Binder design against an amino-acid acetyltransferase

The surface that the binder covers is a largely hydrophobic stretch of strands, bordered by helices and loops, on an amino-acid acetyltransferase from Gammaproteobacteria. All structures and binding effects here are computed estimates, and none has been measured.

Target sequence: MKERSTELVQGFRHSVPYINTHRGKTFVVMLGGEAIEHENFSSIVNDIGLLHSLGIRLVVVYGARPQIDANLAQHNYEPIYHKHTRVTDAHTLELVKQAAGLLQLDITARLSMSLNNTPLQGAHINVVSGNFIIAQPLGVDDGVDYCHSGRIRRIDEEAIHRQLDSKAIVLIGPVAYR

Starting binder, 77 residues: DIDEELLLLALLILSLLFDDDDDDDGDDEVVVIIQSSKDEAEEYEKAIEKKKKKKKARVIFIDDDGEVIGEKKYKKN

Predicted complex (target, then binder):
């Protein structure tokens, strides 16, 4: 049992008392890629698992920019940004998918095992990913083609609701579908 | 430097998922938990202030240890 997760849960409950009393509420948890790399990330994962065990419906939204940039650097590919948005050609997209895909699997595994050394051992957590976010290309701006970088065109909220109703944690990352 | 695209996605998901037309305005509050530094939290607050909010929102900022470092409530606008 991690003493740190116990203190975090107590602190969270004292700070948001009305949330503790309402099963069925939906939380959106936003995690940047830097946070995912910290050694304390396991404590955040454990708290998400505990919130889920309390009956809270959870959507976890994660970023992967540091992981994507590291993978691009490892392949000697320098990231190109125009107005703070990555230009994503076909080769860049492959490396983006590699980094984001690995991170998706890692987060899924960690969430699935978040309660294993607690009194809630034996409860299982379903984590689902899918094509909930549909994107469209940004196109060309000031002569710069963004290639595969896009913006949100549509969110399949009904599909997300179905997964939350089945008591799954919905995991959404930076790679969207067309 | 904040990730505005990720924030927009989180807020849009929250707004769409909490479409509850039958609820009382005073009792219907949505919750977003954002992991950030204190400096990033201030930037996120400014960005959230600029966005149109379809519902009341309670935004809770946590650090990389998961400790609450801030909380802000936003009204529908």
């Amino acid at each position: 049992m991690k003493e740190r997760s116990t203190e975090l849960v107590q602190g969270f409950r004292h700070s948001v008392p009305y949330i503790n009393t309402h099963r069925g509420k939906t939380f959106v948890v936003m995690l940047g890629g830097e946070a995912i790399e910290h050694e304390n990330f396991s404590s955040i994962v454990n708290d998400i698992g505990l919130l889920h065990s309390l009956g809270i419906r959870l959507v976890v939204v994660y970023g992967a920019r540091p992981q994507i940039d590291a993978n691009l650097a490892q392949h000697n590919y320098e990231p190109i940004y125009h107005k703070h948005t990555r230009v994503t050609d076909a080769h860049t997209l492959e490396l983006v998918k590699q980094a984001a895909g690995l991170l998706q699997l890692d987060i899924t595994a960690r969430l699935s095992m978040s309660l294993n050394n607690t009194p809630l051992q034996g409860a299982h957590i379903n984590v689902v990913s899918g094509n909930f976010i549909i994107a469209q290309p940004l196109g060309v701006d000031d002569g710069v083609d963004y290639c595969h970088s896009g913006r949100i065109r549509r969110i399949d909220e009904e599909a997300i609701h179905r997964q939350l109703d089945s008591k799954a944690i919905v995991l959404i990352g930076p790679v969207a579908y067309r | 430097d904040i990730d505005e695209e990720l924030l927009l996605l989180a807020l849009l998901i929250l707004s769409l998922l909490f479409d509850d037309d039958d609820d009382d305005d005073g009792d219907d509050e949505v919750v977003v938990i954002i992991q950030s530094s204190k400096d990033e939290a201030e930037e996120y607050e400014k960005a959230i202030e600029k966005k149109k909010k379809k519902k009341k929102a309670r935004v809770i900022f946590i650090d990389d240890d998961g400790e609450v470092i801030g909380e802000k409530k936003y009204k529908k606008n």

The binder lays its first helix across target Met30, Val61, Ile133 and Ile172, while its first strand pairs with the target backbone at Val28 and Met30. Each mutant is made from the running best, initially this design, and compared with it. Mutations always refer to binder residues.

How does predicted affinity change with Glu5→Asn + Gln35→Lys? Helical Glu5 has no lasting target contact, while strand residue Gln35 shares a backbone hydrogen bond with target Met30 and rests against Ala35.

Result: Predicted affinity falls sharply. The binder finds no reliable placement, so new contacts cannot be read. A charge near hydrophobic surface may be costly, but neither mutation is tested alone.

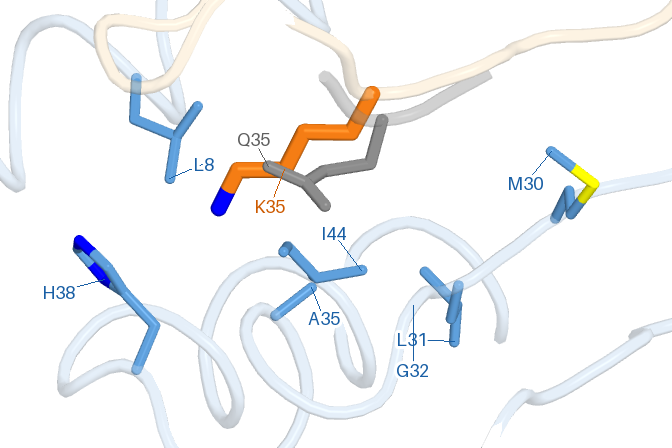
Gln35→Lys near target Met30, Leu31 and Ala35, with the old side chain gray, the new one orange and target residues blue. Each close-up shows one of several predicted models, with close polar atoms joined by dashes; the text follows the consensus of the predictions, so the two can differ.

Would Gln35→Ile + Glu67→Lys outcompete the running best for the target? Gln35 pairs with target Met30, and loop residue Glu67 only grazes target Leu8.

Result: Plausibly not; the prediction has them evenly matched. The binder shifts, and Ile35 meets target Leu31 and Ile44 and adds a backbone bond to Gly32, while Lys67 makes no lasting contact. The added contacts bring no net gain, and both mutations are dropped.

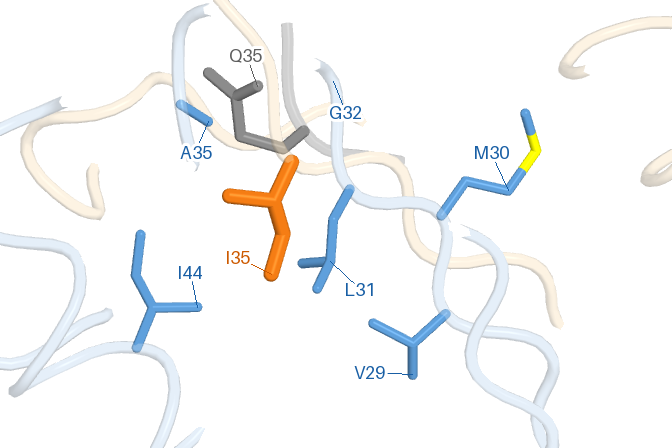
Gln35→Ile among target Met30, Leu31, Gly32 and Ile44.

Does Val31→Glu outperform the running best at binding? Val31, in the first strand, lies against target Phe27 and hydrogen-bonds to the Val28 backbone.

Result: No, it is predicted to underperform. Glu31 still touches Phe27 but loses the backbone bond, and the binder moves, taking its Leu6 off target Met30, Val61 and Tyr62. A carboxylate probably suits this nonpolar spot poorly.

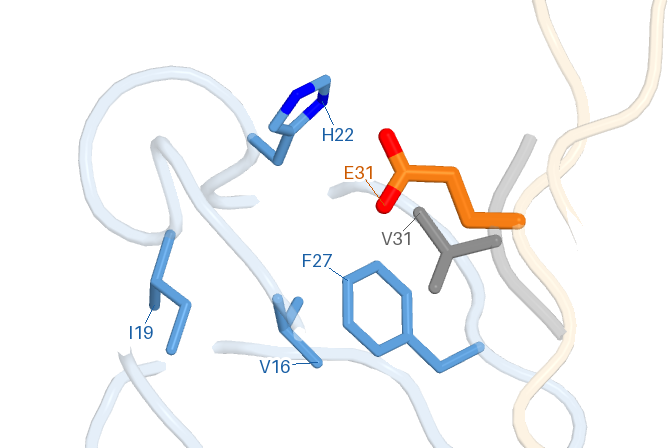
Val31→Glu beside target His22 and Phe27.

What happens to predicted affinity with Tyr44→Ile? Tyr44 reaches from the binder's second helix to target Met30.

Result: Predicted affinity falls. Ile44 makes no lasting target contact, the binder shifts, and its Leu6 again loses Met30, Val61 and Tyr62. The shorter side chain probably cannot replace the ring's support around Met30.

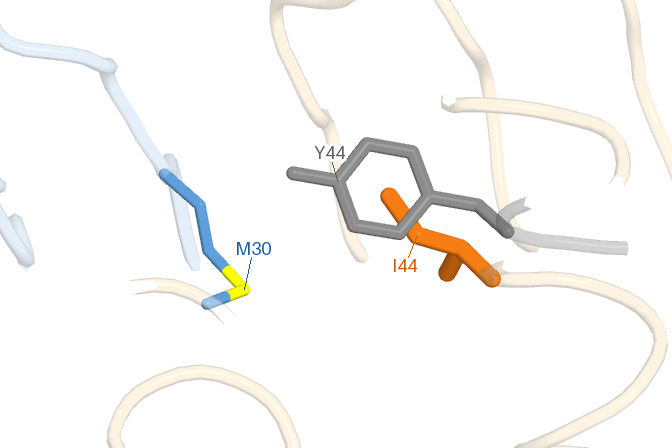
Tyr44→Ile near target Met30.

Would Val68→Ala win the target from the running best? Loop residue Val68 just brushes target Phe12 and Ser15.

Result: Plausibly not; they look evenly matched in the model. Ala68 lightly touches target Gly11 and Ser15, suggesting that this peripheral side chain contributes little. The starting design remains the running best.

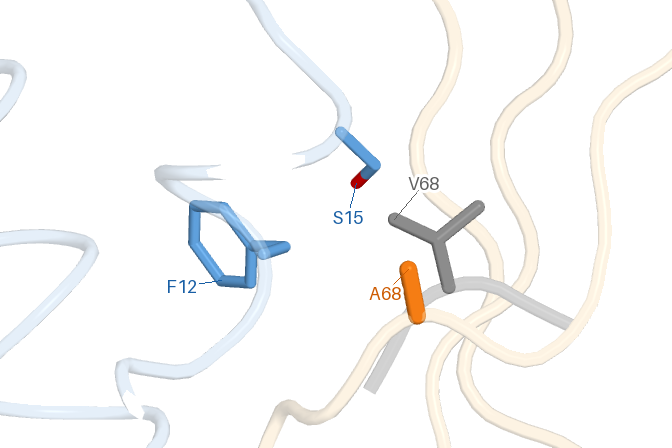
Val68→Ala beside target Phe12 and Ser15.

Does Leu16→Ala bind better than the running best? Leu16, late in the first helix, leans on target Ile155.

Result: Yes, it is predicted to outperform, and it becomes the running best. Ala16 keeps the Ile155 contact, and binder Ile13 gains one with target Ile133. The smaller side chain may let the helix settle more snugly.

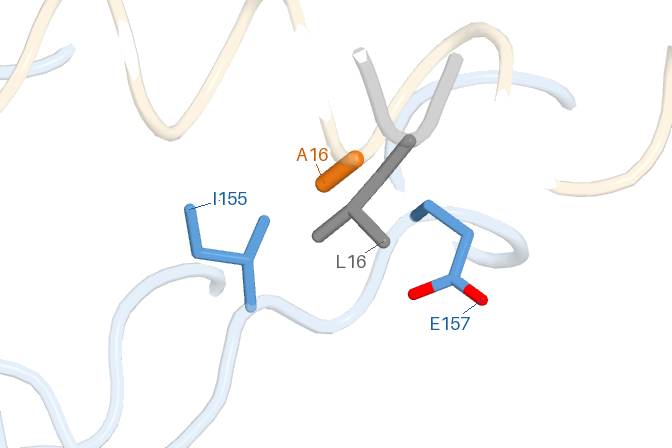
Leu16→Ala beside target Ile155 and Glu157.

How does predicted affinity respond to Val31→Ile + Asp64→Tyr? Val31 contacts target Phe27 and the Val28 backbone, while loop residue Asp64 touches and hydrogen-bonds to target His38.

Result: Predicted affinity rises, and both mutations join Ala16 in the running best. Tyr64 lies against target Ala35 and His38 and makes a backbone hydrogen bond with Asn40, while Ile31 only grazes Val28 in this model. Binder Ile62 also gains target Phe12. The ring's broader surface may help, but the credit cannot be divided between the mutations.

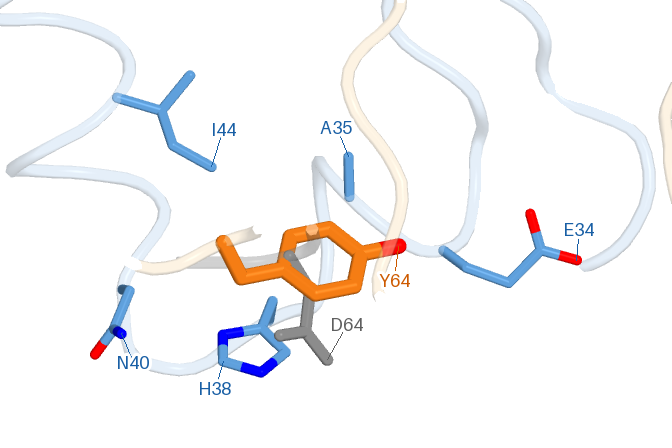
Asp64→Tyr among target Ala35, His38, Asn40 and Ile44.

Would Ala10→Phe outcompete the running best? Ala10 faces target Met30 from the middle of the first helix.

Result: No, it would be expected to lose. Phe10 reaches target Val28, Met30 and Val61, but binder Leu7 loses Met30. The ring probably crowds an already well-filled space, despite touching more residues.

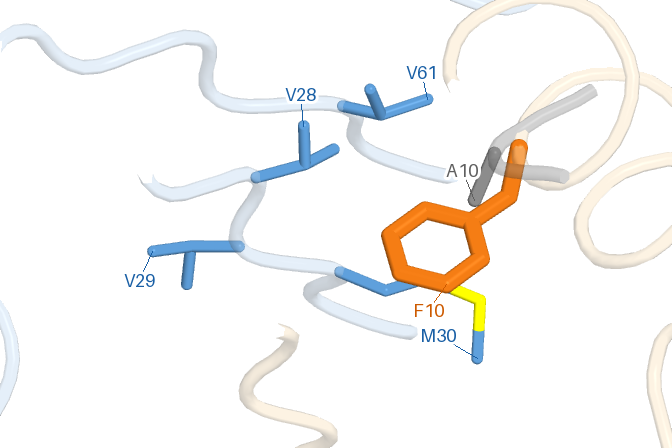
Ala10→Phe against target Val28, Met30 and Val61.

Does Leu6→Arg + Ile31→Phe outperform the running best? Leu6, early in the first helix, nestles among target Met30, Val61, Tyr62 and Gly63, while Ile31 lightly touches target Val28.

Result: No, it is predicted to underperform by a wide margin. The binder shifts and Arg6 loses Val61, although Phe31 meets target His22 and Phe27 and bonds to the Val28 backbone. A long, charged side chain in leucine's hydrophobic pocket is a likely cause, though the pair leaves this uncertain.

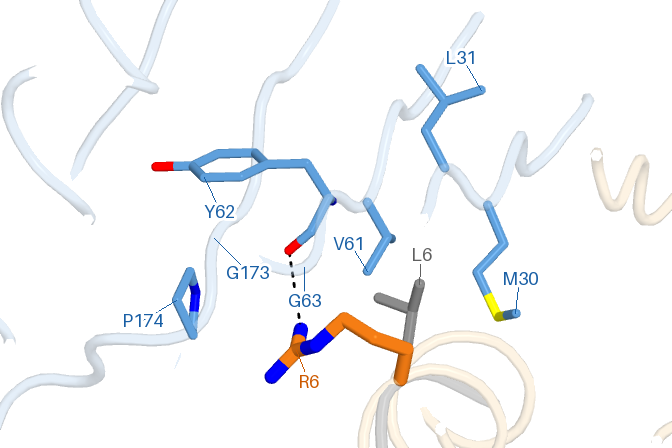
Leu6→Arg among target Met30, Val61, Tyr62 and Gly63.

What does Ile13→Val do to predicted affinity? Ile13, in the first helix, sits against target Val61, Ile133 and Ile172.

Result: Predicted affinity holds steady, and Ile13 stays. Val13 makes only light contacts, with target Val28, Val59, Ile133, Ile155 and Ile172. Binder Leu9 now reaches Ile172, which may help offset the lost carbon.

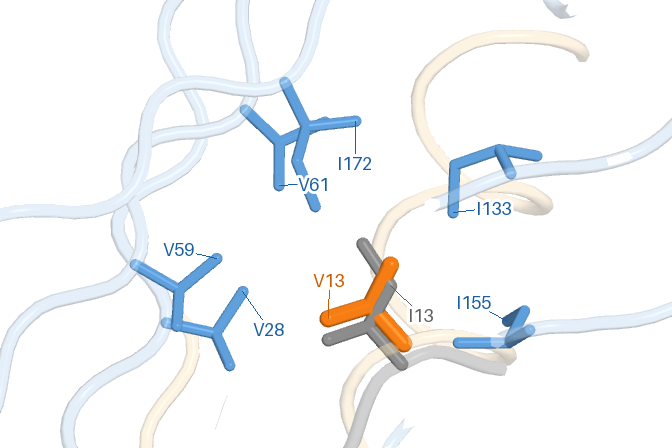
Ile13→Val among target Val28, Val59, Val61, Ile133, Ile155 and Ile172.

Would Asp28→Glu + Gly66→Ala beat the running best to the target? Both sit in binder loops, Asp28 touching target Lys25 and Gly66 sharing a backbone hydrogen bond with target Phe12.

Result: No, the prediction has it losing. Glu28 has no lasting contact, Ala66 trades the Phe12 bond for contact with target Ile44, and binder Tyr64 loses its bond to Asn40. The loop may need glycine's flexibility, though either mutation could be responsible.

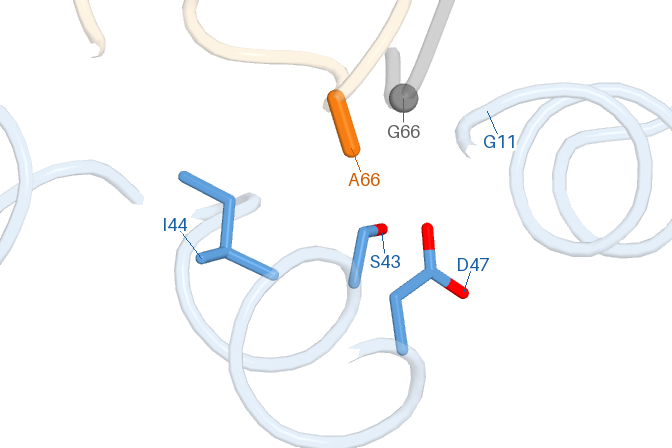
Gly66→Ala near target Gly11, Ser43, Ile44 and Asp47.

Does Leu6→Tyr outperform the running best? Leu6 occupies the pocket formed by target Met30, Val61, Tyr62 and Gly63.

Result: No, it is predicted to underperform badly. Tyr6 hydrogen-bonds to the backbone of target Leu31 and Gly32 but gives up Val61 and Tyr62, and binder Leu7 and Tyr44 both lose Met30. The larger side chain seems to disrupt more packing than its hydrogen bonds repay.

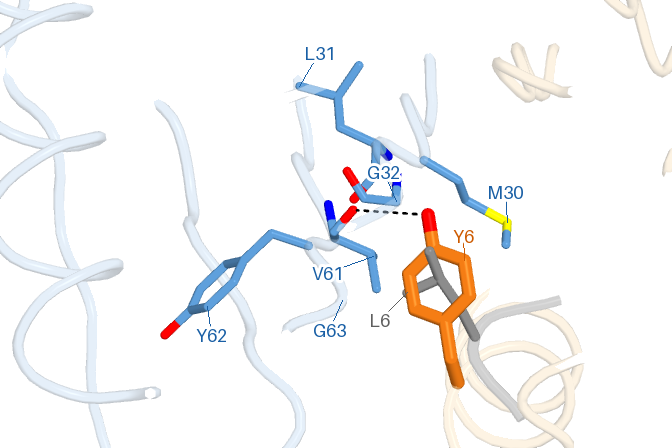
Leu6→Tyr among target Met30, Leu31, Gly32 and Gly63.

How does predicted affinity change with Leu6→Phe + Leu12→Val? In the first helix, Leu6 contacts target Met30 and Val61 through Gly63, while Leu12 contacts target Ile152.

Result: Predicted affinity falls steeply. Phe6 keeps leucine's partners and adds target Leu31 and Gly32, and Val12 touches Ile152 and Ile155, so the contacts do not explain the loss. All three replacements at position 6 are larger than leucine, which hints at a size limit, although Val12 may contribute here.

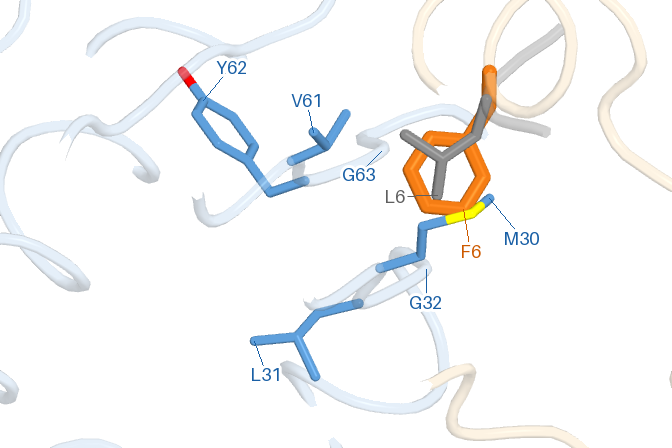
Leu6→Phe among target Met30, Leu31, Gly32, Val61, Tyr62 and Gly63.

Would Leu7→Gln + Ala10→Gly outcompete the running best? Both original side chains rest on target Met30 from the first helix.

Result: No, it would be expected to lose heavily. Gln7 and Gly10 only skim Met30. Together they remove hydrophobic cover, and glycine may also weaken the helix, but their shares of the loss are unknown.

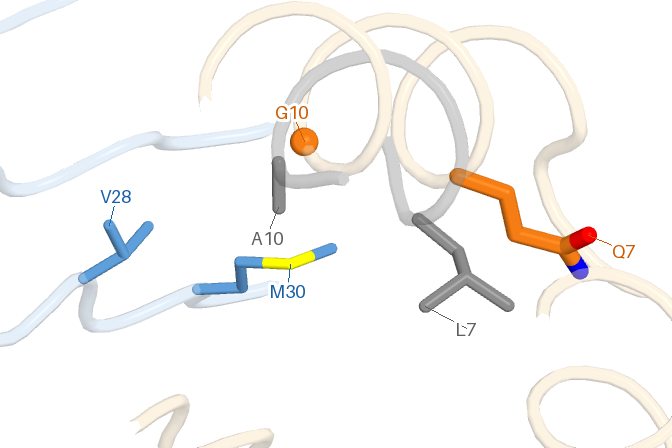
Leu7→Gln + Ala10→Gly near target Val28 and Met30.

Does Ile62→Val outperform the running best? Ile62, in the binder's second strand, touches target Phe12.

Result: Yes, it outperforms in the prediction and becomes the running best. Val62 has no lasting target contact, but binder Ile13 gains target Val28 and binder Ile60 gains target Tyr18. Less bulk may let neighbouring surfaces fit better, even though binder Arg58 now approaches the like charge of target Lys25.

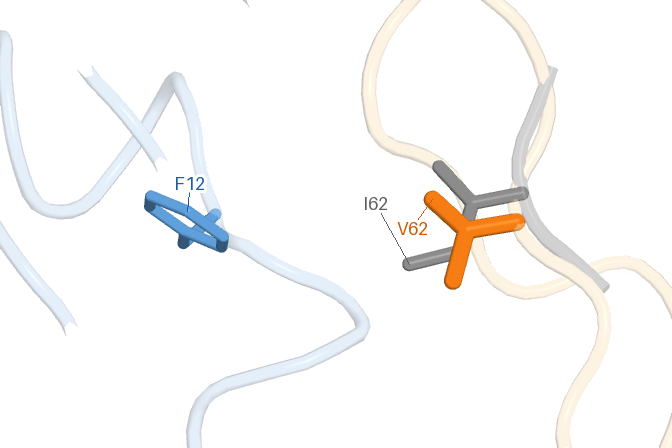
Ile62→Val near target Phe12.

Where does predicted affinity go with Ala10→Phe + Asp19→Lys? Ala10 faces target Met30, while loop residue Asp19 has no lasting target contact.

Result: Predicted affinity drops sharply. Phe10 again reaches target Val28, Met30 and Val61, and Lys19 finds no steady partner. Binder Leu7 loses Met30, Ile13 loses Val28, and Leu17 loses target Glu157. Crowding fits the earlier Phe10 result, but the steeper fall could reflect Lys19 or the changed background.

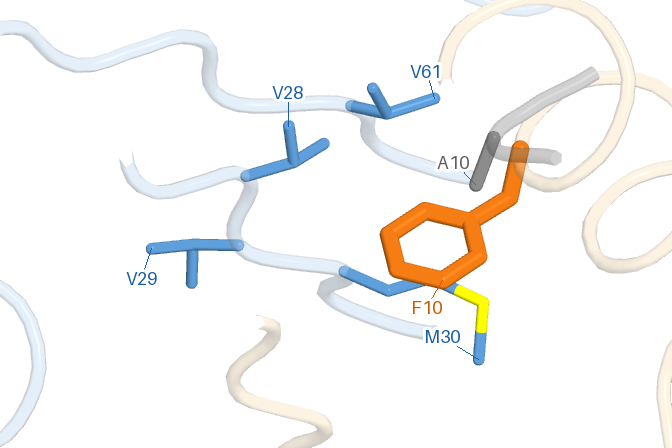
Ala10→Phe beside target Val28, Met30 and Val61.

The overall best carries Leu16→Ala + Val31→Ile + Ile62→Val + Asp64→Tyr. It is predicted to bind far better than the starting design, with a confidently modelled interface.

Final binder: DIDEELLLLALLILSALFDDDDDDDGDDEVIVIIQSSKDEAEEYEKAIEKKKKKKKARVIFVDYDGEVIGEKKYKKN

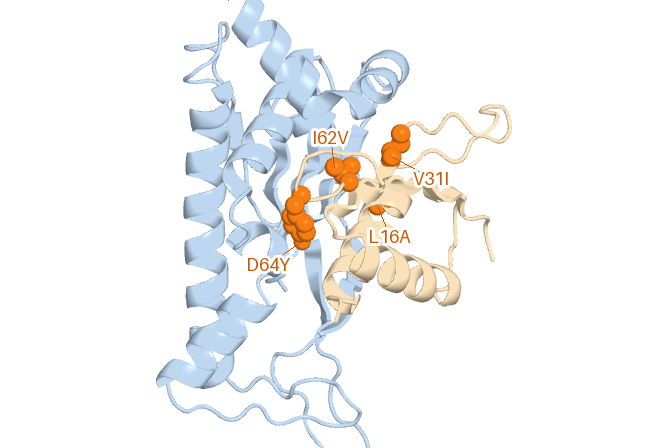
The final complex, with the target pale blue, the binder pale orange and side chains that differ from the start as orange spheres.

The predictions favor a closely fitted hydrophobic helix on this target. Binder Leu6, Leu7, Ala10 and Tyr44 surround target Met30, with leucine's shape preferred at 6, alanine at 10 and an aromatic ring's reach at 44. Binder Leu9, Leu12, Ile13 and Leu17 extend the contact toward target Ile133, Ile152, Ile172 and Ile160. Valine serves about as well at 13, and alanine is preferred to leucine at 16.

The predictions also favor keeping binder positions 29 to 35 paired with the target strand from Thr26 to Met30, with a nonpolar residue at 31. In the final model, Ile31 lies against target His22 and Phe27. Farther along the binder, they favor valine at 62 and, alongside Ile31, tyrosine at 64, covering target Ala35, His38 and Ile44.

The changes to avoid, according to these predictions, are extra bulk at 6 or 10, a negative charge at 31 and reduced cover over target Met30. Paired mutations give weaker warnings against lysine at 35 and against replacing Gly66. Throughout, fit appears to matter more than how many target residues a side chain touches.